The starting design is a 119-residue nanobody modelled against the bacterial phosphocarrier protein HPr. Everything said here about structures and binding comes from computation, not measurement.

Target sequence: MKSRTYTIQNSIGLHARPAALFVKQATEFDAKIKVLKDSKEADAKSIISIMALGAKKGTDIMITADGPDDEKAIDALIKLLDSFTD

Starting nanobody: QVQLAETGGGLVQPGGARTLSCAASESSYLILGMGWYRQAPGKPRELVAEITLYGQEEYGDSLKGRFTISRDNAANTVNLQMNNLAPEDTALYYCNAFTLYRRLFSDYWGQGTQVTVSS

Backbone model:
Amino acid sequence: MKSRTYTIQNSIGLHARPAALFVKQATEFDAKIKVLKDSKEADAKSIISIMALGAKKGTDIMITADGPDDEKAIDALIKLLDSFTD
Amino acid sequence: QVQLAETGGGLVQPGGARTLSCAASESSYLILGMGWYRQAPGKPRELVAEITLYGQEEYGDSLKGRFTISRDNAANTVNLQMNNLAPEDTALYYCNAFTLYRRLFSDYWGQGTQVTVSS
Repeated sequence: MKSRTYTIQNSIGLHARPAALFVKQATEFDAKIKVLKDSKEADAKSIISIMALGAKKGTDIMITADGPDDEKAIDALIKLLDSFTD
Repeated sequence: QVQLAETGGGLVQPGGARTLSCAASESSYLILGMGWYRQAPGKPRELVAEITLYGQEEYGDSLKGRFTISRDNAANTVNLQMNNLAPEDTALYYCNAFTLYRRLFSDYWGQGTQVTVSS
């Protein structure tokens, strides 16, 4: 199991379109992937779960991945989050 | 599929205001967000505003404060209030719905409604 903290950088956060891209990428990995915000936990492979977090600019999240490709999954998702620009 | 009907376009004087409306057809598709894009001649289509299933709003750069998106749950409609319009706001305004159906994400677009700002 691997985990990494990330602070949302883009001005609008994980709204519908960035959330869809995040979910699509997470689905490419075998690991069980979760995103934690405050005391809420979201399945990274569920668009409804991710959108319900309400993660926006300045929000700290923790991405956890548990499985054979856990490190690759986290690296890819962080790279994707960094690609979301204003 | 989702069909989108736009209303509210037309000619307006500089400094004026206008409300655009977009109604989505009933569908088995989950609408994750609805909003407006615009395209001026010779320019790429750009985001104007979007409102999500959870009421989160997004605006194009430089448009926040002048433009306000809202949704009317009773009519399955989104409205764009545009204030203090200037010639650079002249464009074809497109309604968009971002949807999910059977694990597929798709965009649906209206025909576009022209807003023209001229003296």

Residues are numbered sequentially along each chain, not by an antibody scheme. The nanobody sits on a largely helical face of HPr, where the target's R17 forms salt bridges with the binder's E50 and D107 and hydrogen bonds with its Y37 and N96. From CDR3, F98 and F105 cover the target's A20 and its surroundings. L30 and L32 of CDR1 and Y54 of CDR2 rest on a hydrophobic patch made of the target's I47, I48, M51 and A52, while E58 of CDR2 lies against the target's I12 and H15.

## Trial 1: positions 54, 57 and 58

The nanobody's CDR2 changes from Y to L at position 54, E to A at 57 and E to I at 58. In this variant, the predicted interaction with the target is greatly strengthened, and all three mutations are carried forward.

L54 keeps the tyrosine's contacts with the target's M51 and A52. I58 likewise stays against I12 and H15, where a hydrocarbon plausibly suits better than a charge, while position 57 makes no lasting contact. Nearby, the binder's E50 gains a hydrogen bond to H15, Q56 bonds to the M51 backbone and L53 meets I48, although L32 leaves M51.

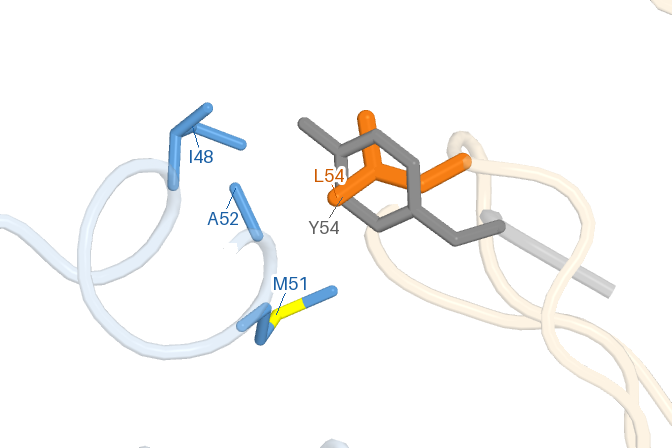
Y to L at binder position 54 beside I48, M51 and A52, with the old side chain gray, the new one orange and target residues blue. Each close-up shows one of several predicted models, with close polar atoms joined by dashes; some don't hold up in repeat predictions, and the text doesn't count them.

## Trial 2: positions 58, 98 and 107

The short version for I to Q at position 58, F to Q at 98 and D to W at 107: likely much worse binding.

No reliable pose emerges, so only the old contacts offer clues. Two hydrophobic side chains that lay against the target become polar, and the salt bridge from position 107 to the target's R17 becomes impossible.

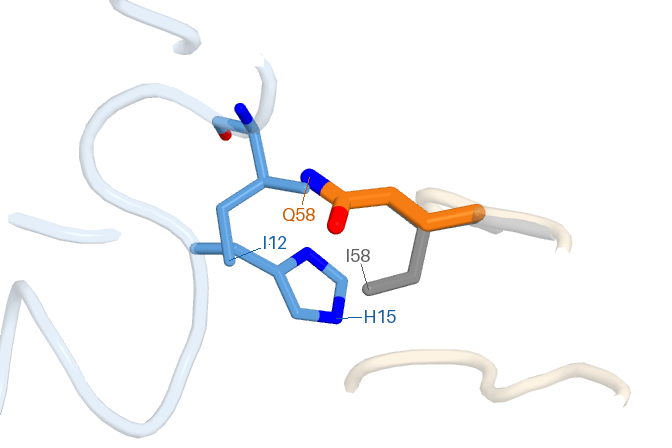
I to Q at position 58, overlaid on the earlier pose, near the target's I12 and H15.

## Trial 3: positions 32, 54 and 105

Given L to R at position 32, L to Y at 54 and F to L at 105, the model would expect sharply diminished binding.

The variant cannot be placed with confidence. The binder's L32 and F105 both touched the target's I47, so a charge at one and a smaller side chain at the other may spoil that hydrophobic contact.

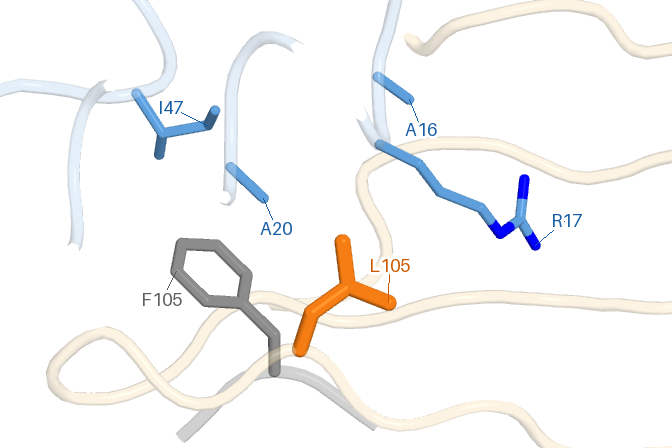
F to L at position 105, overlaid on the earlier pose, near the target's A16, R17, A20 and I47.

## Trial 4: positions 56, 98 and 105

With Q to W at position 56, F to M at 98 and F to I at 105, the modelled interaction is weakened.

W56 gives up the hydrogen bond to the target's M51 backbone, instead lying against L14, H15, G54 and K56 and bonding to H15 through its own backbone. Meanwhile M98 loses A20, I105 loses I47, and the binder's E50 no longer bonds to H15. The tryptophan's new surface apparently does not repay these losses.

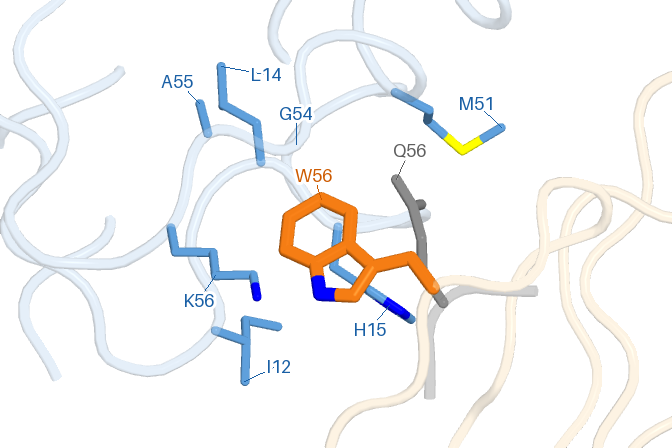
Q to W at position 56, with the target's H15, M51 and neighbouring residues.

## Trial 5: positions 52, 53 and 56

For T to S at position 52, L to I at 53 and Q to E at 56, the forecast is worse binding.

S52 only grazes the target's H15 and M51, and I53 only grazes I48, where their predecessors sat firmly. E56 trades the M51 bond for a backbone bond to H15. The binder's L100 gains contact with A20, V23 and K24, but E50 loses its H15 bond and F105 leaves I47. Even conservative swaps seem able to loosen CDR2.

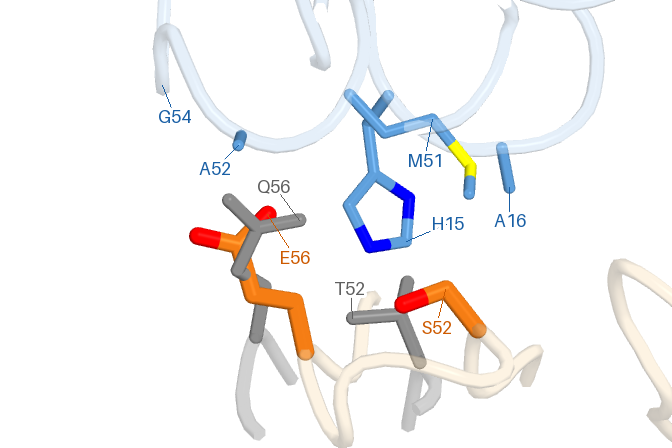
Q to E at position 56 and T to S at 52, with the target's H15, A16, M51, A52 and G54.

## Trial 6: positions 96, 105 and 107

Given N to G at position 96, F to W at 105 and D to S at 107, expected binding falls steeply.

There is no dependable pose. N96 and D107 both held the target's R17; glycine has no side chain to offer it, and serine has no charge. The larger ring at 105 cannot be judged separately.

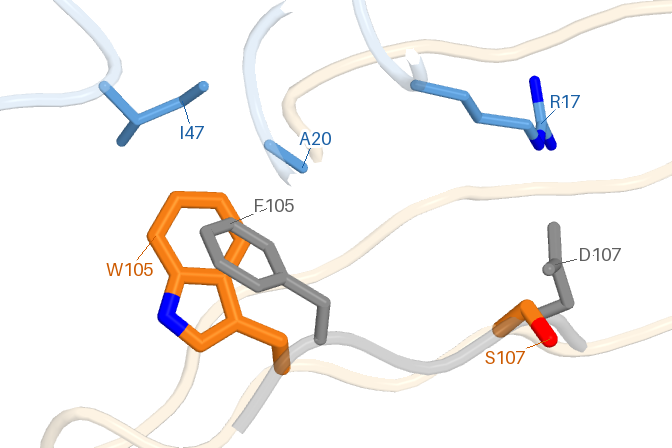
F to W at position 105 and D to S at 107, overlaid on the earlier pose, near the target's R17, A20 and I47.

## Trial 7: positions 58, 96 and 105

In the variant with I to T at position 58, N to Q at 96 and F to M at 105, the predicted interaction is much weakened.

T58 keeps the target's I12 but loses H15, and M105 keeps A20 but swaps I47 for L21. The longer Q96 merely brushes R17, and the binder's E50 loses its salt bridge there too. This suggests that the arginine's partners need the proper reach as well as polarity.

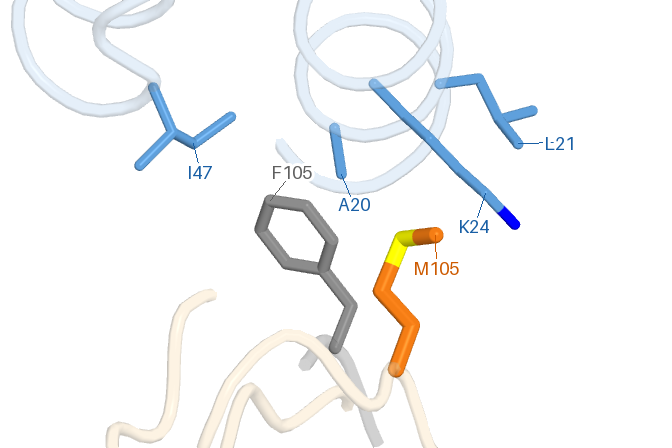
F to M at position 105, with the target's A20, L21, K24 and I47.

## Trial 8: positions 54, 58 and 100

The short version for L to V at position 54, I to W at 58 and L to R at 100: likely far poorer binding.

W58 spreads across the target's I12 to H15 and G54 to K56, but the shorter V54 hardly reaches M51 and A52. R100, like the leucine, just skims I47. Despite further gains, including a bond from the binder's Y37 to R17, T52 leaves H15 and F105 leaves I47. More contact need not mean a better fit.

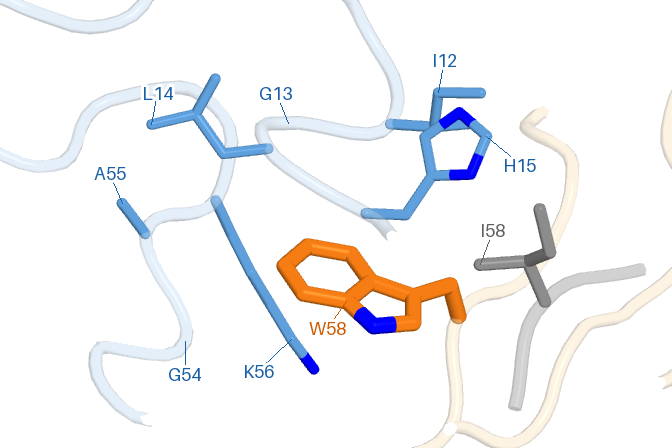
I to W at position 58, with the target's I12 to H15 and G54 to K56.

## Trial 9: positions 53, 105 and 107

With L to I at position 53, F to I at 105 and D to Y at 107, the model expects greatly diminished binding.

No trustworthy pose results. Tyrosine cannot replace the charge facing the target's R17, and both isoleucines appeared earlier in variants with thinner packing on I47 or I48.

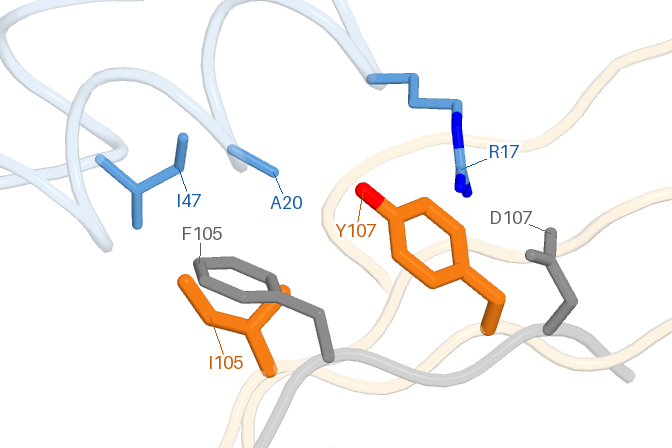
F to I at position 105 and D to Y at 107, with the target's R17, A20 and I47.

## Trial 10: position 33

In the variant with G to A at position 33, the predicted interaction is strengthened, and the mutation is kept.

The glycine in CDR1 had no stable contact, whereas the added methyl group lightly touches the target's A16. It may fill a small gap or stiffen the backbone, since so faint a contact explains little.

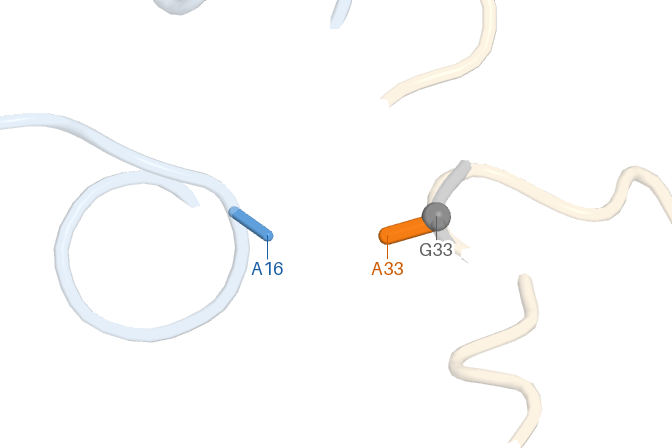
G to A at position 33, with the target's A16.

## Trial 11: positions 29, 55 and 103

The short version for Y to H at position 29, G to Q at 55 and R to Y at 103: likely no change.

None of these binder positions holds a steady contact with HPr before or after, which fits the outcome. The best design so far stands.

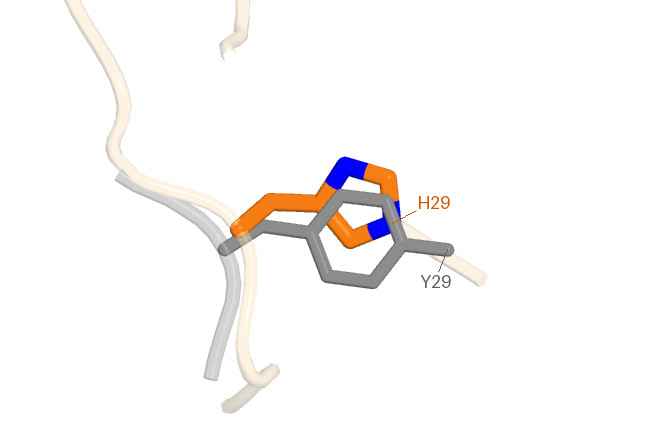
Y to H at position 29, with no target residue close enough to draw.

## Trial 12: positions 33, 54 and 104

Given A to G at position 33, L to F at 54 and L to T at 104, the model would expect much poorer binding.

Reverting position 33 undoes a favorable mutation. F54 adds the target's I48 to M51 and A52, and the binder's L32 regains M51, but Q56 loses its backbone hydrogen bond, perhaps because the ring shifts CDR2. Position 104 stays off the target.

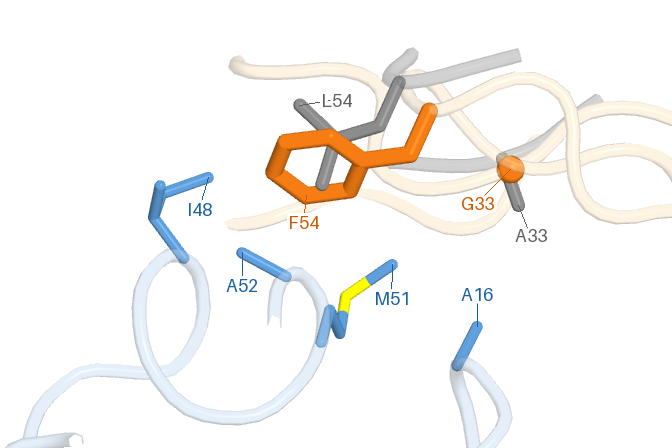
L to F at position 54 and A to G at 33, with the target's A16, I48, M51 and A52.

## Trial 13: position 50

With E to W at position 50, the modelled interaction is severely weakened.

This mutation alone leaves no credible pose. The glutamate linked the target's H15 and R17 through a hydrogen bond and a salt bridge. Tryptophan removes the charge and probably crowds this polar spot.

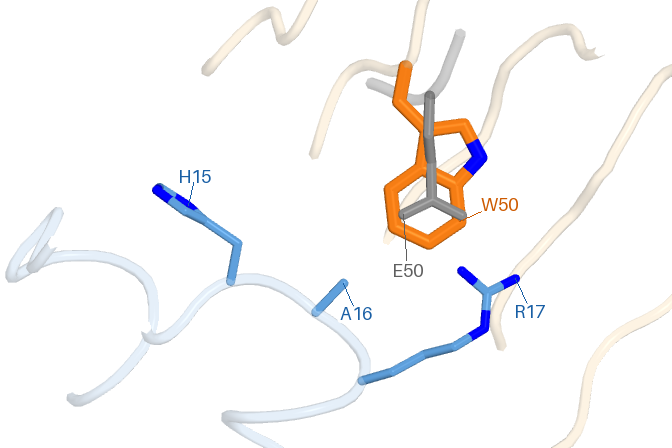
E to W at position 50, with the target's H15, A16 and R17.

## Trial 14: position 29

For Y to H at position 29 by itself, the forecast is essentially unchanged binding.

Neither ring engages the target, so this CDR1 position appears tolerant. The mutation is not kept.

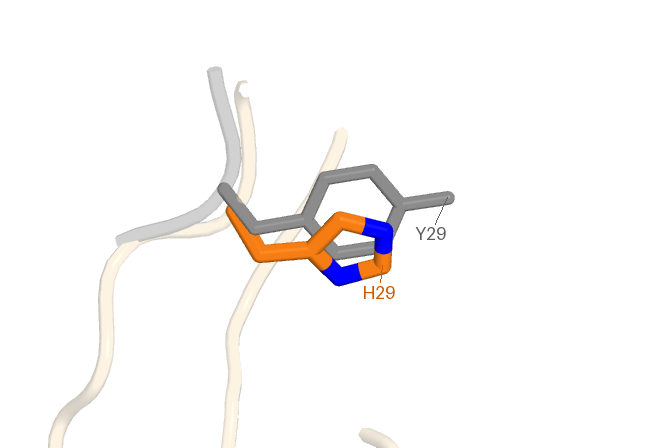
Y to H at position 29, too far from the target for any of its residues to be drawn.

## Trial 15: positions 58, 100 and 107

Given I to M at position 58, L to Y at 100 and D to N at 107, expected binding is greatly diminished.

M58 retains the target's I12 and H15, Y100 settles on I47, and the binder's L30 meets I48. However, N107 offers R17 only a neutral hydrogen bond. With the packing preserved, the missing salt bridge is the likeliest cause, though it is not tested alone.

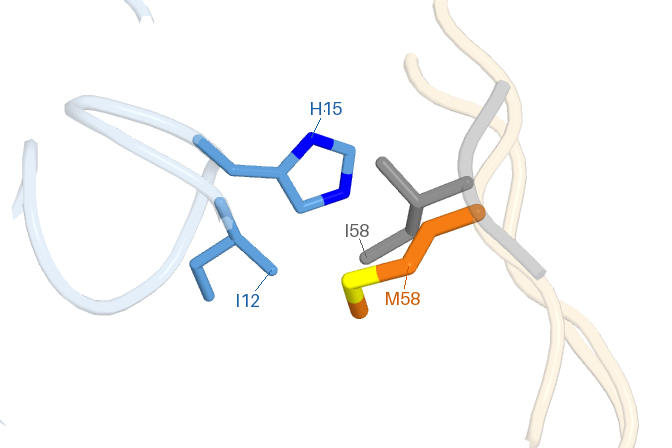
I to M at position 58, with the target's I12 and H15.

## Trial 16: positions 54, 58 and 107

In the variant with L to M at position 54, I to E at 58 and D to Y at 107, the predicted interaction is far weaker.

The pose is uncertain. A charge returns to the position beside the target's I12, while another is removed from beside R17. Either could mask any effect of M54.

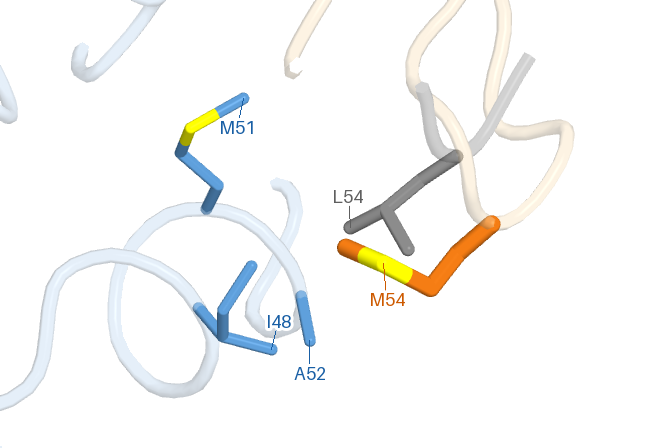
L to M at position 54, with the target's I48, M51 and A52.

## Trial 17: positions 54, 98 and 107

The short version for L to Q at position 54, F to W at 98 and D to Y at 107: likely much worse binding.

Again no pose is convincing. Besides removing the salt bridge, these mutations turn polar the side chain that covered the target's M51 and enlarge the ring that fitted over A16, R17 and A20.

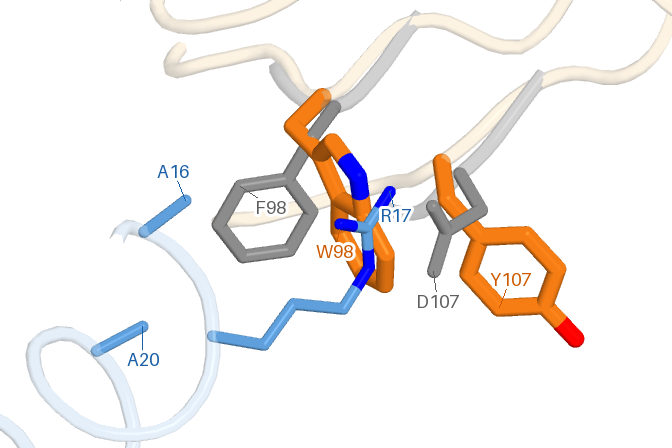
F to W at position 98 and D to Y at 107, overlaid on the earlier pose, near the target's A16, R17 and A20.

## Trial 18: positions 55, 100 and 103

Given G to Q at position 55, L to D at 100 and R to Y at 103, the model would expect improved binding. All three are carried forward.

Where the arginine had no steady contact, Y103 lies against the target's V23, T27 and K45 and hydrogen bonds to the K45 backbone. The binder's L30 also meets I48. Q55 stays off the target, and D100 only skims I47. Since Q55 and Y103 brought no gain in trial 11, D100 may help CDR3 bring the tyrosine into place.

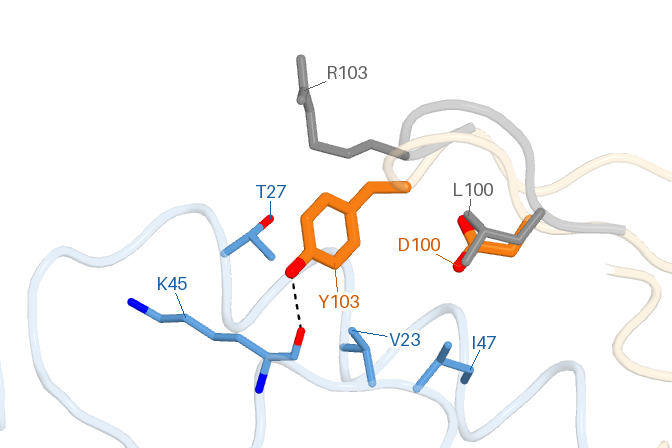
R to Y at position 103 and L to D at 100, with the target's V23, T27, K45 and I47.

## Trial 19: position 54

With L to Y at position 54, the predicted interaction is weakened.

Y54 keeps the target's M51 and A52, adds I48 and hydrogen bonds to its backbone. The binder's T52 gains H15, but L53 loses I48, so the ring may be displacing its neighbour. This isolated reversal suggests that L54 contributed to the gain in trial 1.

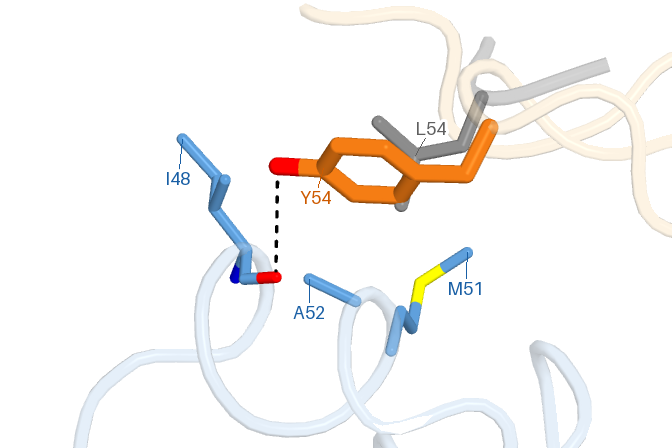
L to Y at position 54, with the target's I48, M51 and A52.

## What the predictions favor

The best design overall comes from trial 18, with A33, L54, A57 and I58 retained and Q55, D100 and Y103 added. It has a confidently modelled interface and is predicted to bind far better than the start.

Final nanobody: QVQLAETGGGLVQPGGARTLSCAASESSYLILAMGWYRQAPGKPRELVAEITLLQQAIYGDSLKGRFTISRDNAANTVNLQMNNLAPEDTALYYCNAFTDYRYLFSDYWGQGTQVTVSS

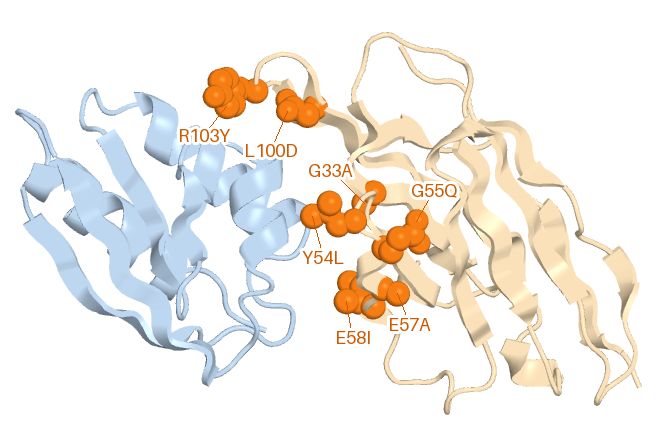
The final complex, with HPr pale blue, the nanobody pale orange and side chains that differ from the start as orange spheres.

The predictions favor a binder that meets the target's R17 with acids at positions 50 and 107 and a short amide at 96. Around that polar centre, they favor phenylalanines at 98 and 105 over the target's A20, leucines at 30, 32, 53 and 54 on the patch from I47 to A52, and isoleucine at 58 against I12 and H15. The binder's T52 and Q56 help hold M51. Alanine is preferred to glycine at 33, and tyrosine at 103, accompanied by D100, extends the interface to the target's V23, T27 and K45.

They argue against removing either acid, shrinking the phenylalanines, making the hydrophobic contacts polar, or putting large rings into CDR2 simply to add contact. The evidence is firmest at positions 33, 50 and 54, where mutations were tested alone.